Nanobody mutations against an ArsR family regulator

The starting design is a 121-residue nanobody modelled against an ArsR family transcriptional regulator from Actinomycetes. Its CDR3 loop lies along a target strand, while CDR1, CDR2 and a framework tryptophan meet the neighbouring surface. All structures and outcomes here come from computation, not laboratory measurement.

Target sequence: MPDVDVFTALANPTRREVLRLLREDGPHPVNRLAGRFDMRRPSFSEHLRLLKDAGLVTERRDGRERVYSLRAEPLHELAGWLAPYESFWSARLGDLAALLEAEDD

Starting design: EVQLLESGGGEVQPGGSLRLSCAASGFISSDAYSHWYRQAPGKQREWVSTIFSNGLTLYASSVKGRFTISRDNAKNTLYLQMSSLRAEDTAVYYCAKEDYYRRTRDSTVYWGQGTLVTVKP

Modelled complex:
Amino acid sequence: MPDVDVFTALANPTRREVLRLLREDGPHPVNRLAGRFDMRRPSFSEHLRLLKDAGLVTERRDGRERVYSLRAEPLHELAGWLAPYESFWSARLGDLAALLEAEDD
Amino acid sequence: EVQLLESGGGEVQPGGSLRLSCAASGFISSDAYSHWYRQAPGKQREWVSTIFSNGLTLYASSVKGRFTISRDNAKNTLYLQMSSLRAEDTAVYYCAKEDYYRRTRDSTVYWGQGTLVTVKP
């Protein structure tokens, strides 16, 4: 069980952006990752700690640098939480799009 | 002891294809992630692709759409299918396995020795 739940970890836009960067650009040394954000290093380090405690990133040493990588497995909890709500929008959005396209005829 | 051995490198014409393989031996947890990296002469090693333990894949923008990472768990082998090769893809390609420790949430990375890919005009 992670020490921090996934929903708490994802509640902050900085932490969501860290995960996006790791998804798009792969593993990052901490200095390169921190340089993408306008905040003091202790504040950024706390975001990384919360992500690590939630199991959403992993840390390793690579020479003098600490490198962070994405761990996506805990996001299954988020997907499971969202699943009962999918019917509220997926079929209806398709119907609305088809209707709007017909009116633009 | 974890050992990784890459193969499949060689010379190819621009637009050509190669498939790289990485055979692993020794114990690595089922939670491990697998990566390809590459290093061109005089440049830093760069990330190319990752396959996660659940099979999800990620690619660097420079190779997306041209390279495909895959694996065969029964053979403990990682692959990189490269197509539409360009001169800038010339590099030594390394496989890496990132083994995750749940208790600390740290990882350790094991590296292969590399296989050379040369794309010649």

Numbering is sequential along each chain and follows no antibody scheme. Every mutation is in the binder.

Problem: Is the T104Y variant predicted to retain less affinity than the starting design?

Solution: Yes, it is predicted to retain far less. Thr104 in CDR3 only grazes target Lys52, and with tyrosine the binder has no reliable placement. The ring may be too bulky here, but so faint a contact does not explain the loss.

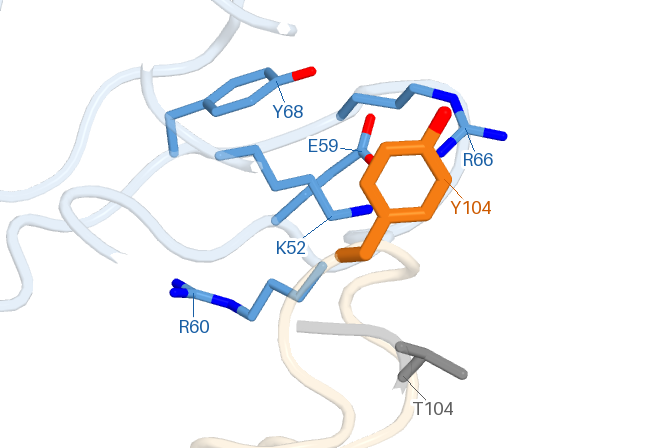
T104Y is laid onto the earlier pose near target Lys52, Glu59 and Arg60, with the old side chain gray, the new one orange and target residues blue. Only one of the repeated predictions is pictured each time, with dashes for its possible hydrogen bonds; the text counts only contacts that most of the models share.

Problem: How does the R105Y variant compare with the best design so far?

Solution: Its predicted affinity falls far short. Arg105 in CDR3 forms a salt bridge with target Asp3, hydrogen bonds to the backbone of target Met1 and rests against target Lys52 and Asp53. Its own backbone bonds to target Thr58. Tyrosine leaves the docking uncertain, plausibly because a neutral ring cannot replace a long, positive side chain.

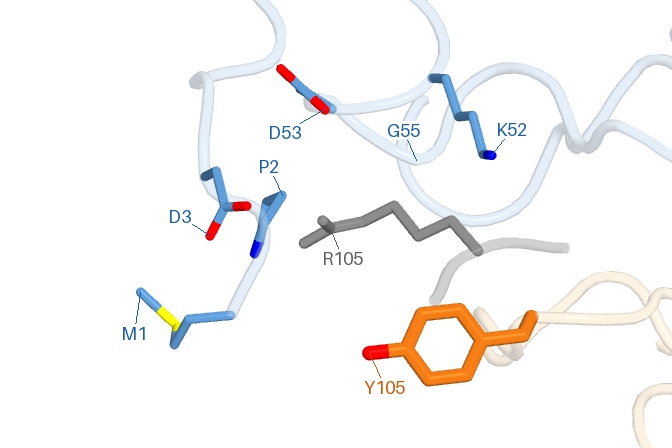
R105Y is overlaid on the earlier pose near target Met1, Asp3, Lys52 and Asp53.

Problem: Does R105D reduce the binder's predicted affinity?

Solution: Yes, it reduces it sharply. Aspartate puts a short, negative side chain where arginine met target Asp3 and Asp53, and no dependable complex emerges. Repulsion probably adds to the loss of the salt bridge.

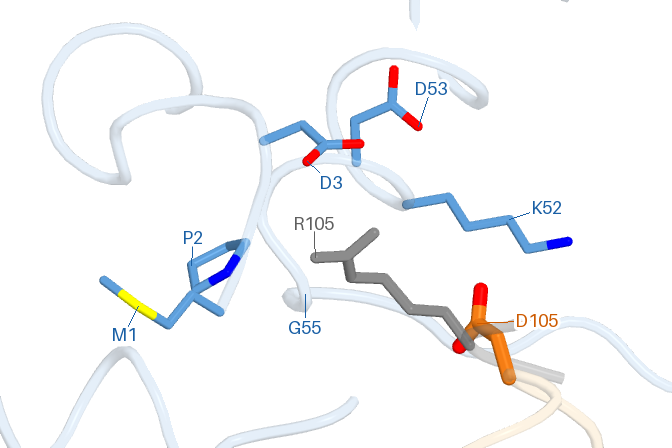
R105D is shown with target Met1, Asp3, Lys52 and Asp53.

Problem: Does D106R make this a weaker binder?

Solution: Yes, it is predicted to be much weaker. Asp106 in CDR3 pairs with target Lys52, although it also lies near the like charge of target Glu59. Arginine might suit that glutamate, but the variant cannot be placed with confidence, suggesting that the lysine pairing or the smaller size matters more.

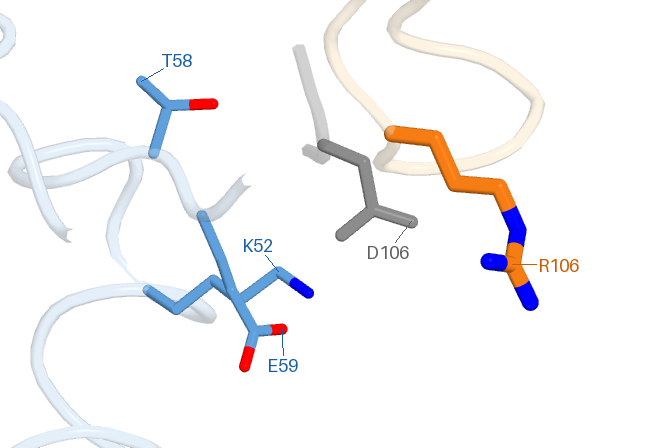
D106R is overlaid on the earlier pose near target Lys52, Thr58 and Glu59.

Problem: If the E98G variant were built, would it beat the best design so far?

Solution: Probably not; it is expected to fall far short. Glu98 in CDR3 makes a salt bridge with target Arg60 and a hydrogen bond to target Ser69. Glycine removes that side chain and may loosen the loop, and no convincing binding arrangement remains.

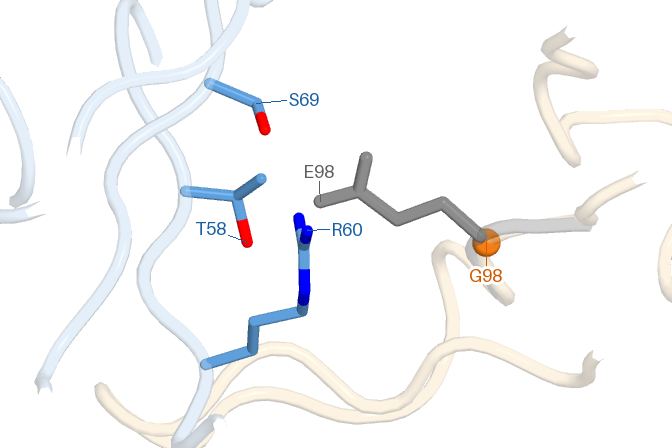
E98G is overlaid on the earlier pose near target Thr58, Arg60 and Ser69.

Problem: Does the R105Q variant retain less affinity than the best design so far?

Solution: Yes, its computed affinity is far lower, and its position on the target is unresolved. Glutamine can donate hydrogen bonds, but it is shorter than arginine and cannot form the salt bridge with target Asp3. Polarity alone appears insufficient.

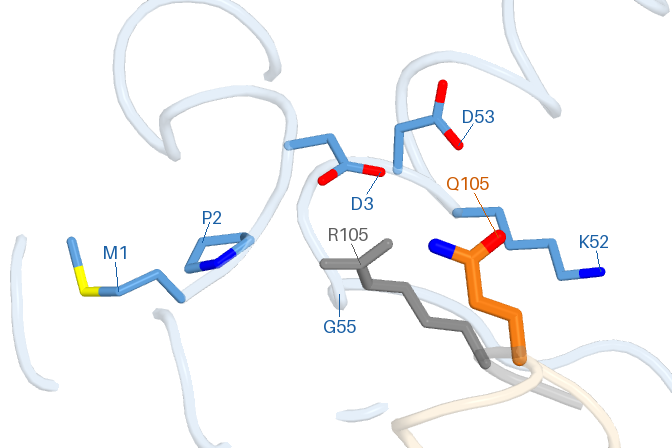
R105Q is overlaid on the earlier pose near target Met1, Asp3, Lys52 and Asp53.

Problem: How does the Y59F variant compare with the best design so far?

Solution: It matches it closely in predicted affinity. Tyr59 in CDR2 only brushes target Glu24, and phenylalanine does the same, so the hydroxyl seems to contribute little. The mutation is not kept.

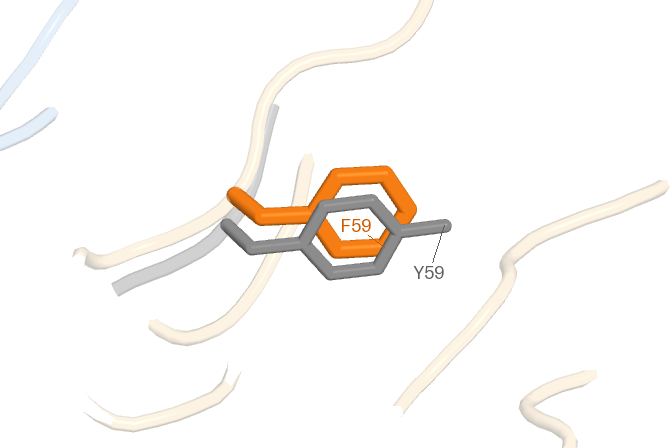
Y59F is shown with no target residue close enough to draw.

Problem: Does R105W reduce the binder's affinity?

Solution: Yes, a large drop is predicted, with no trustworthy docking. Tryptophan offers a broad surface where arginine lay against target Lys52 and Asp53, but no charge for target Asp3. Bulk apparently cannot substitute.

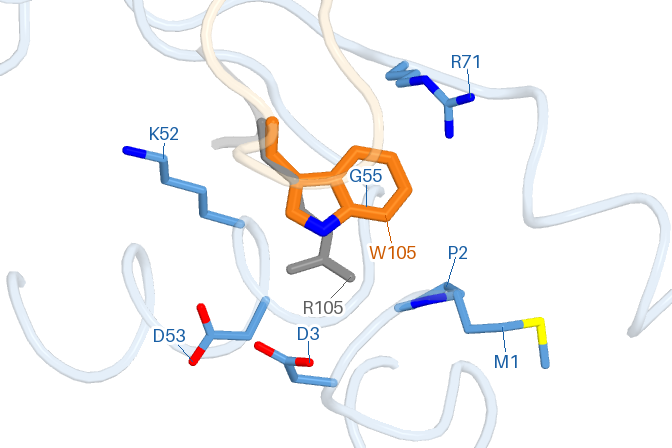
R105W is shown with target Met1, Asp3, Lys52, Asp53 and Arg71.

Problem: Does Y100S make this a weaker binder?

Solution: Yes, it is modelled as much weaker. Tyr100 in CDR3 lies against target Thr58 and Arg71. Serine is probably too small to cover that surface, and the binder's placement becomes uncertain.

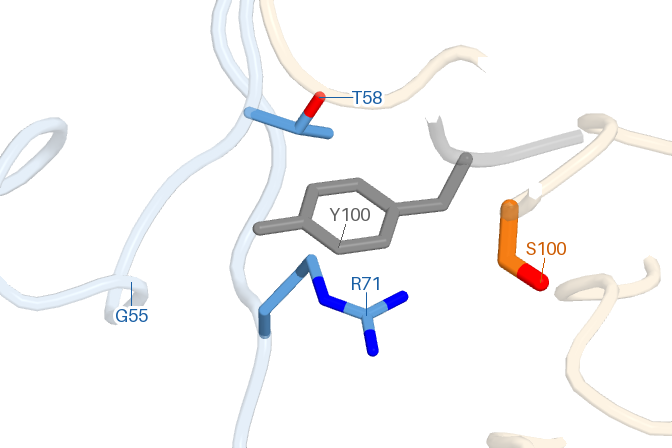
Y100S is overlaid on the earlier pose near target Gly55, Thr58 and Arg71.

Problem: If the Y101N variant were built, would it beat the best design so far?

Solution: Most likely, yes, and by a wide predicted margin. Neither tyrosine nor asparagine at this CDR3 position touches the target consistently. Elsewhere, the backbone of binder Asp31 gains a hydrogen bond to target Arg71, binder Ser107 gains one to target Thr58, and binder Glu98 loses its salt bridge with target Arg60. The loop may settle differently, but the contacts do not clearly explain the gain. Y101N is carried forward.

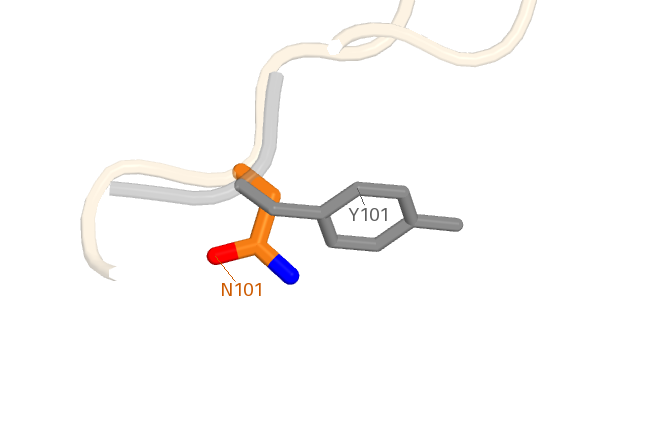
Y101N is shown with no target residue close enough to draw.

Problem: With Y101N in place, does the R105D variant retain less affinity than the best design so far?

Solution: Yes, it is again predicted to retain far less, with no reliable complex. Y101N apparently cannot compensate for replacing the partner of target Asp3 with another acid.

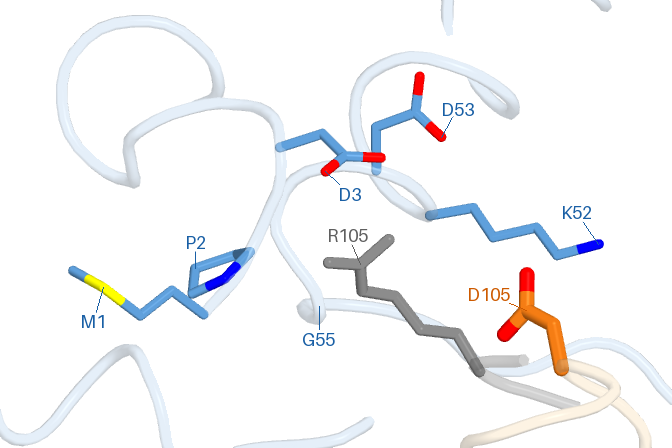
R105D is shown with target Met1, Asp3, Lys52 and Asp53.

Problem: How does the Y33F variant compare with the best design so far?

Solution: It outperforms it in predicted affinity. Tyr33 in CDR1 rests against target Arg71 and Glu73, hydrogen bonding to that glutamate and to the backbone of target Ala72. Phenylalanine gives up those bonds and lies against target Thr58, Ser69 and Arg71.

Nearby, binder Phe52 gains packing against target Leu70 and Glu73, and the backbone of binder Ser53 bonds to target Glu73. Binder Asp31 loses its bond to target Arg71, and binder Ser107 its packing against target Thr58. Removing the hydroxyl may let CDR1 and CDR2 fit more snugly. The best design so far is now Y33F/Y101N.

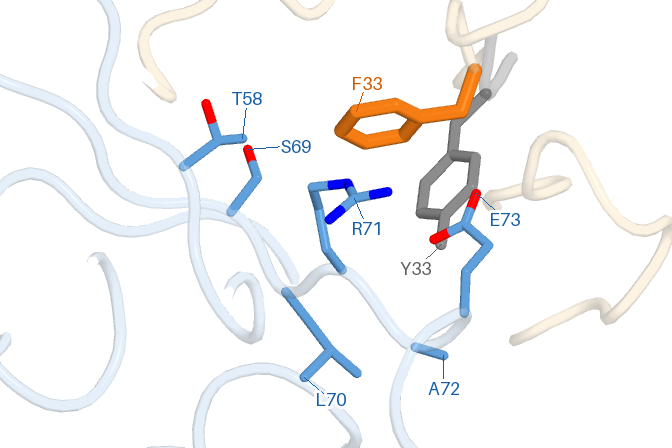
Y33F is shown with target Thr58, Ser69, Arg71, Ala72 and Glu73.

Problem: Does R105S reduce the binder's affinity?

Solution: Yes, the predicted reduction is large. Serine touches target Lys52 and bonds to its backbone, but loses arginine's contacts with target Met1, Asp3, Asp53 and Thr58. Binder Ser107 also loses its hydrogen bonds to target Thr58, while binder Glu98 gains one. Serine seems to lack both the reach and the charge this site favors.

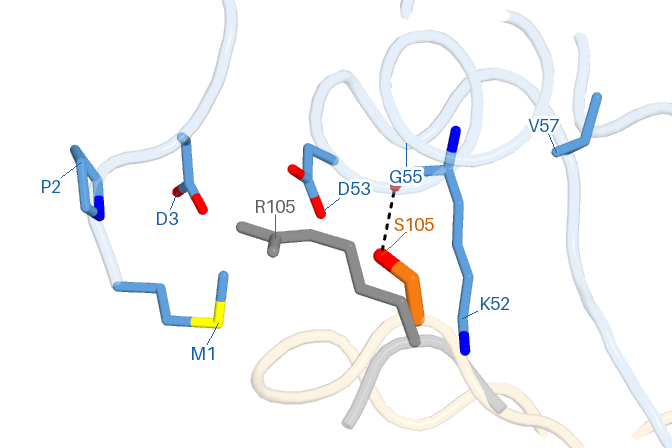
R105S is shown with target Met1, Asp3, Lys52, Asp53 and Val57.

Problem: Does R105G make this a weaker binder?

Solution: Yes, it is predicted to be far weaker. Arginine's contacts give way to a backbone-to-backbone hydrogen bond with target Glu59. Hydrogen bonding to target Thr58 again shifts from binder Ser107 to binder Glu98, and binder Phe33 loses contact with target Ser69. Arginine may therefore also help align the loop along the strand.

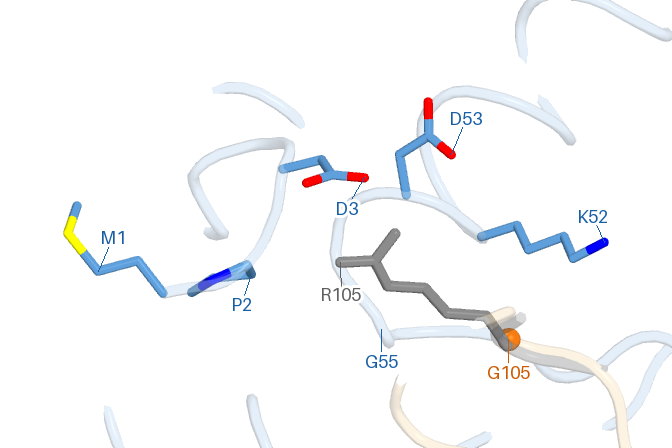
R105G is shown with target Met1, Asp3, Lys52 and Asp53.

Problem: If the S107Y variant were built, would it beat the best design so far?

Solution: Probably not; its expected binding is far poorer. Ser107 in CDR3 bonds to target Thr58 through both side chain and backbone, and pairs with the backbone of target Glu59. Tyrosine yields no settled arrangement, perhaps because its ring crowds this close approach.

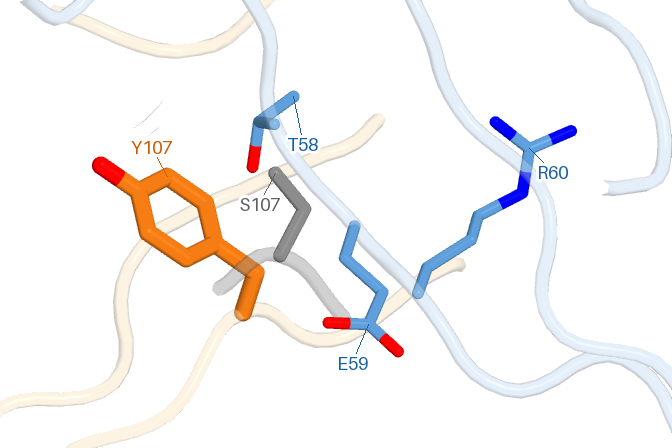
S107Y is overlaid on the earlier pose near target Thr58, Glu59 and Arg60.

Problem: Does the V109D variant retain less affinity than the best design so far?

Solution: Yes, it is predicted to retain far less. Val109 in CDR3 sits against target Arg60. Aspartate could in principle pair with that arginine, yet the docking becomes unreliable. Nonpolar packing may matter more here, and nearby target Asp62 may repel an added acid.

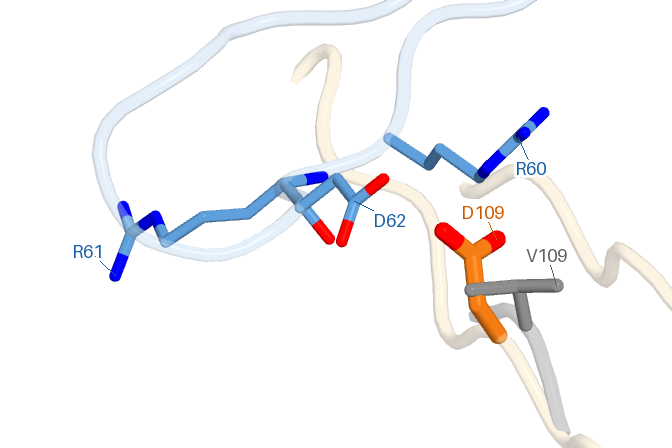
V109D is overlaid on the earlier pose near target Arg60, Arg61 and Asp62.

The best design overall is Y33F/Y101N, which has a confidently modelled interface and is predicted to bind far better than the start.

Final design: EVQLLESGGGEVQPGGSLRLSCAASGFISSDAFSHWYRQAPGKQREWVSTIFSNGLTLYASSVKGRFTISRDNAKNTLYLQMSSLRAEDTAVYYCAKEDYNRRTRDSTVYWGQGTLVTVKP

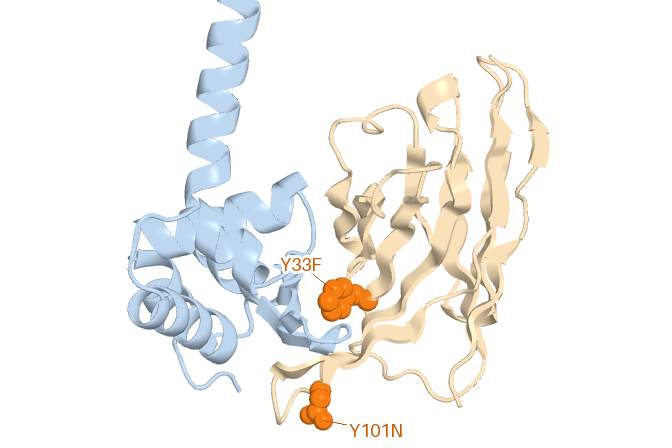
The final complex shows the target in pale blue and the binder in pale orange, with the Y33F and Y101N side chains as orange spheres.

The predictions favor a CDR3 held against the target strand from Thr58 to Arg60. Binder position 105 calls for arginine, whose positive tip reaches target Asp3; aromatic, acidic, neutral polar and tiny replacements all fare much worse. The binder also does best with an acidic Asp106 facing target Lys52, a small, hydrogen-bonding Ser107, an aromatic Tyr100 and a nonpolar Val109. Binder Glu98 bonds to target Ser69, and its salt bridge with target Arg60, lost with Y101N, is present in the final model. Apart from position 105, each preference rests on a single replacement.

The predictions also favor phenylalanine over tyrosine at binder position 33, and asparagine over tyrosine at 101 despite its lack of steady contact. Binder Trp47, Phe52, Ser53, Asn54 and Leu58 complete the interface but are untested. The changes to avoid in the binder are replacing Arg105, adding a bulky ring at 104 or 107, reversing the charge at 106, trimming the side chain at 98 or 100, and placing an acid at 109.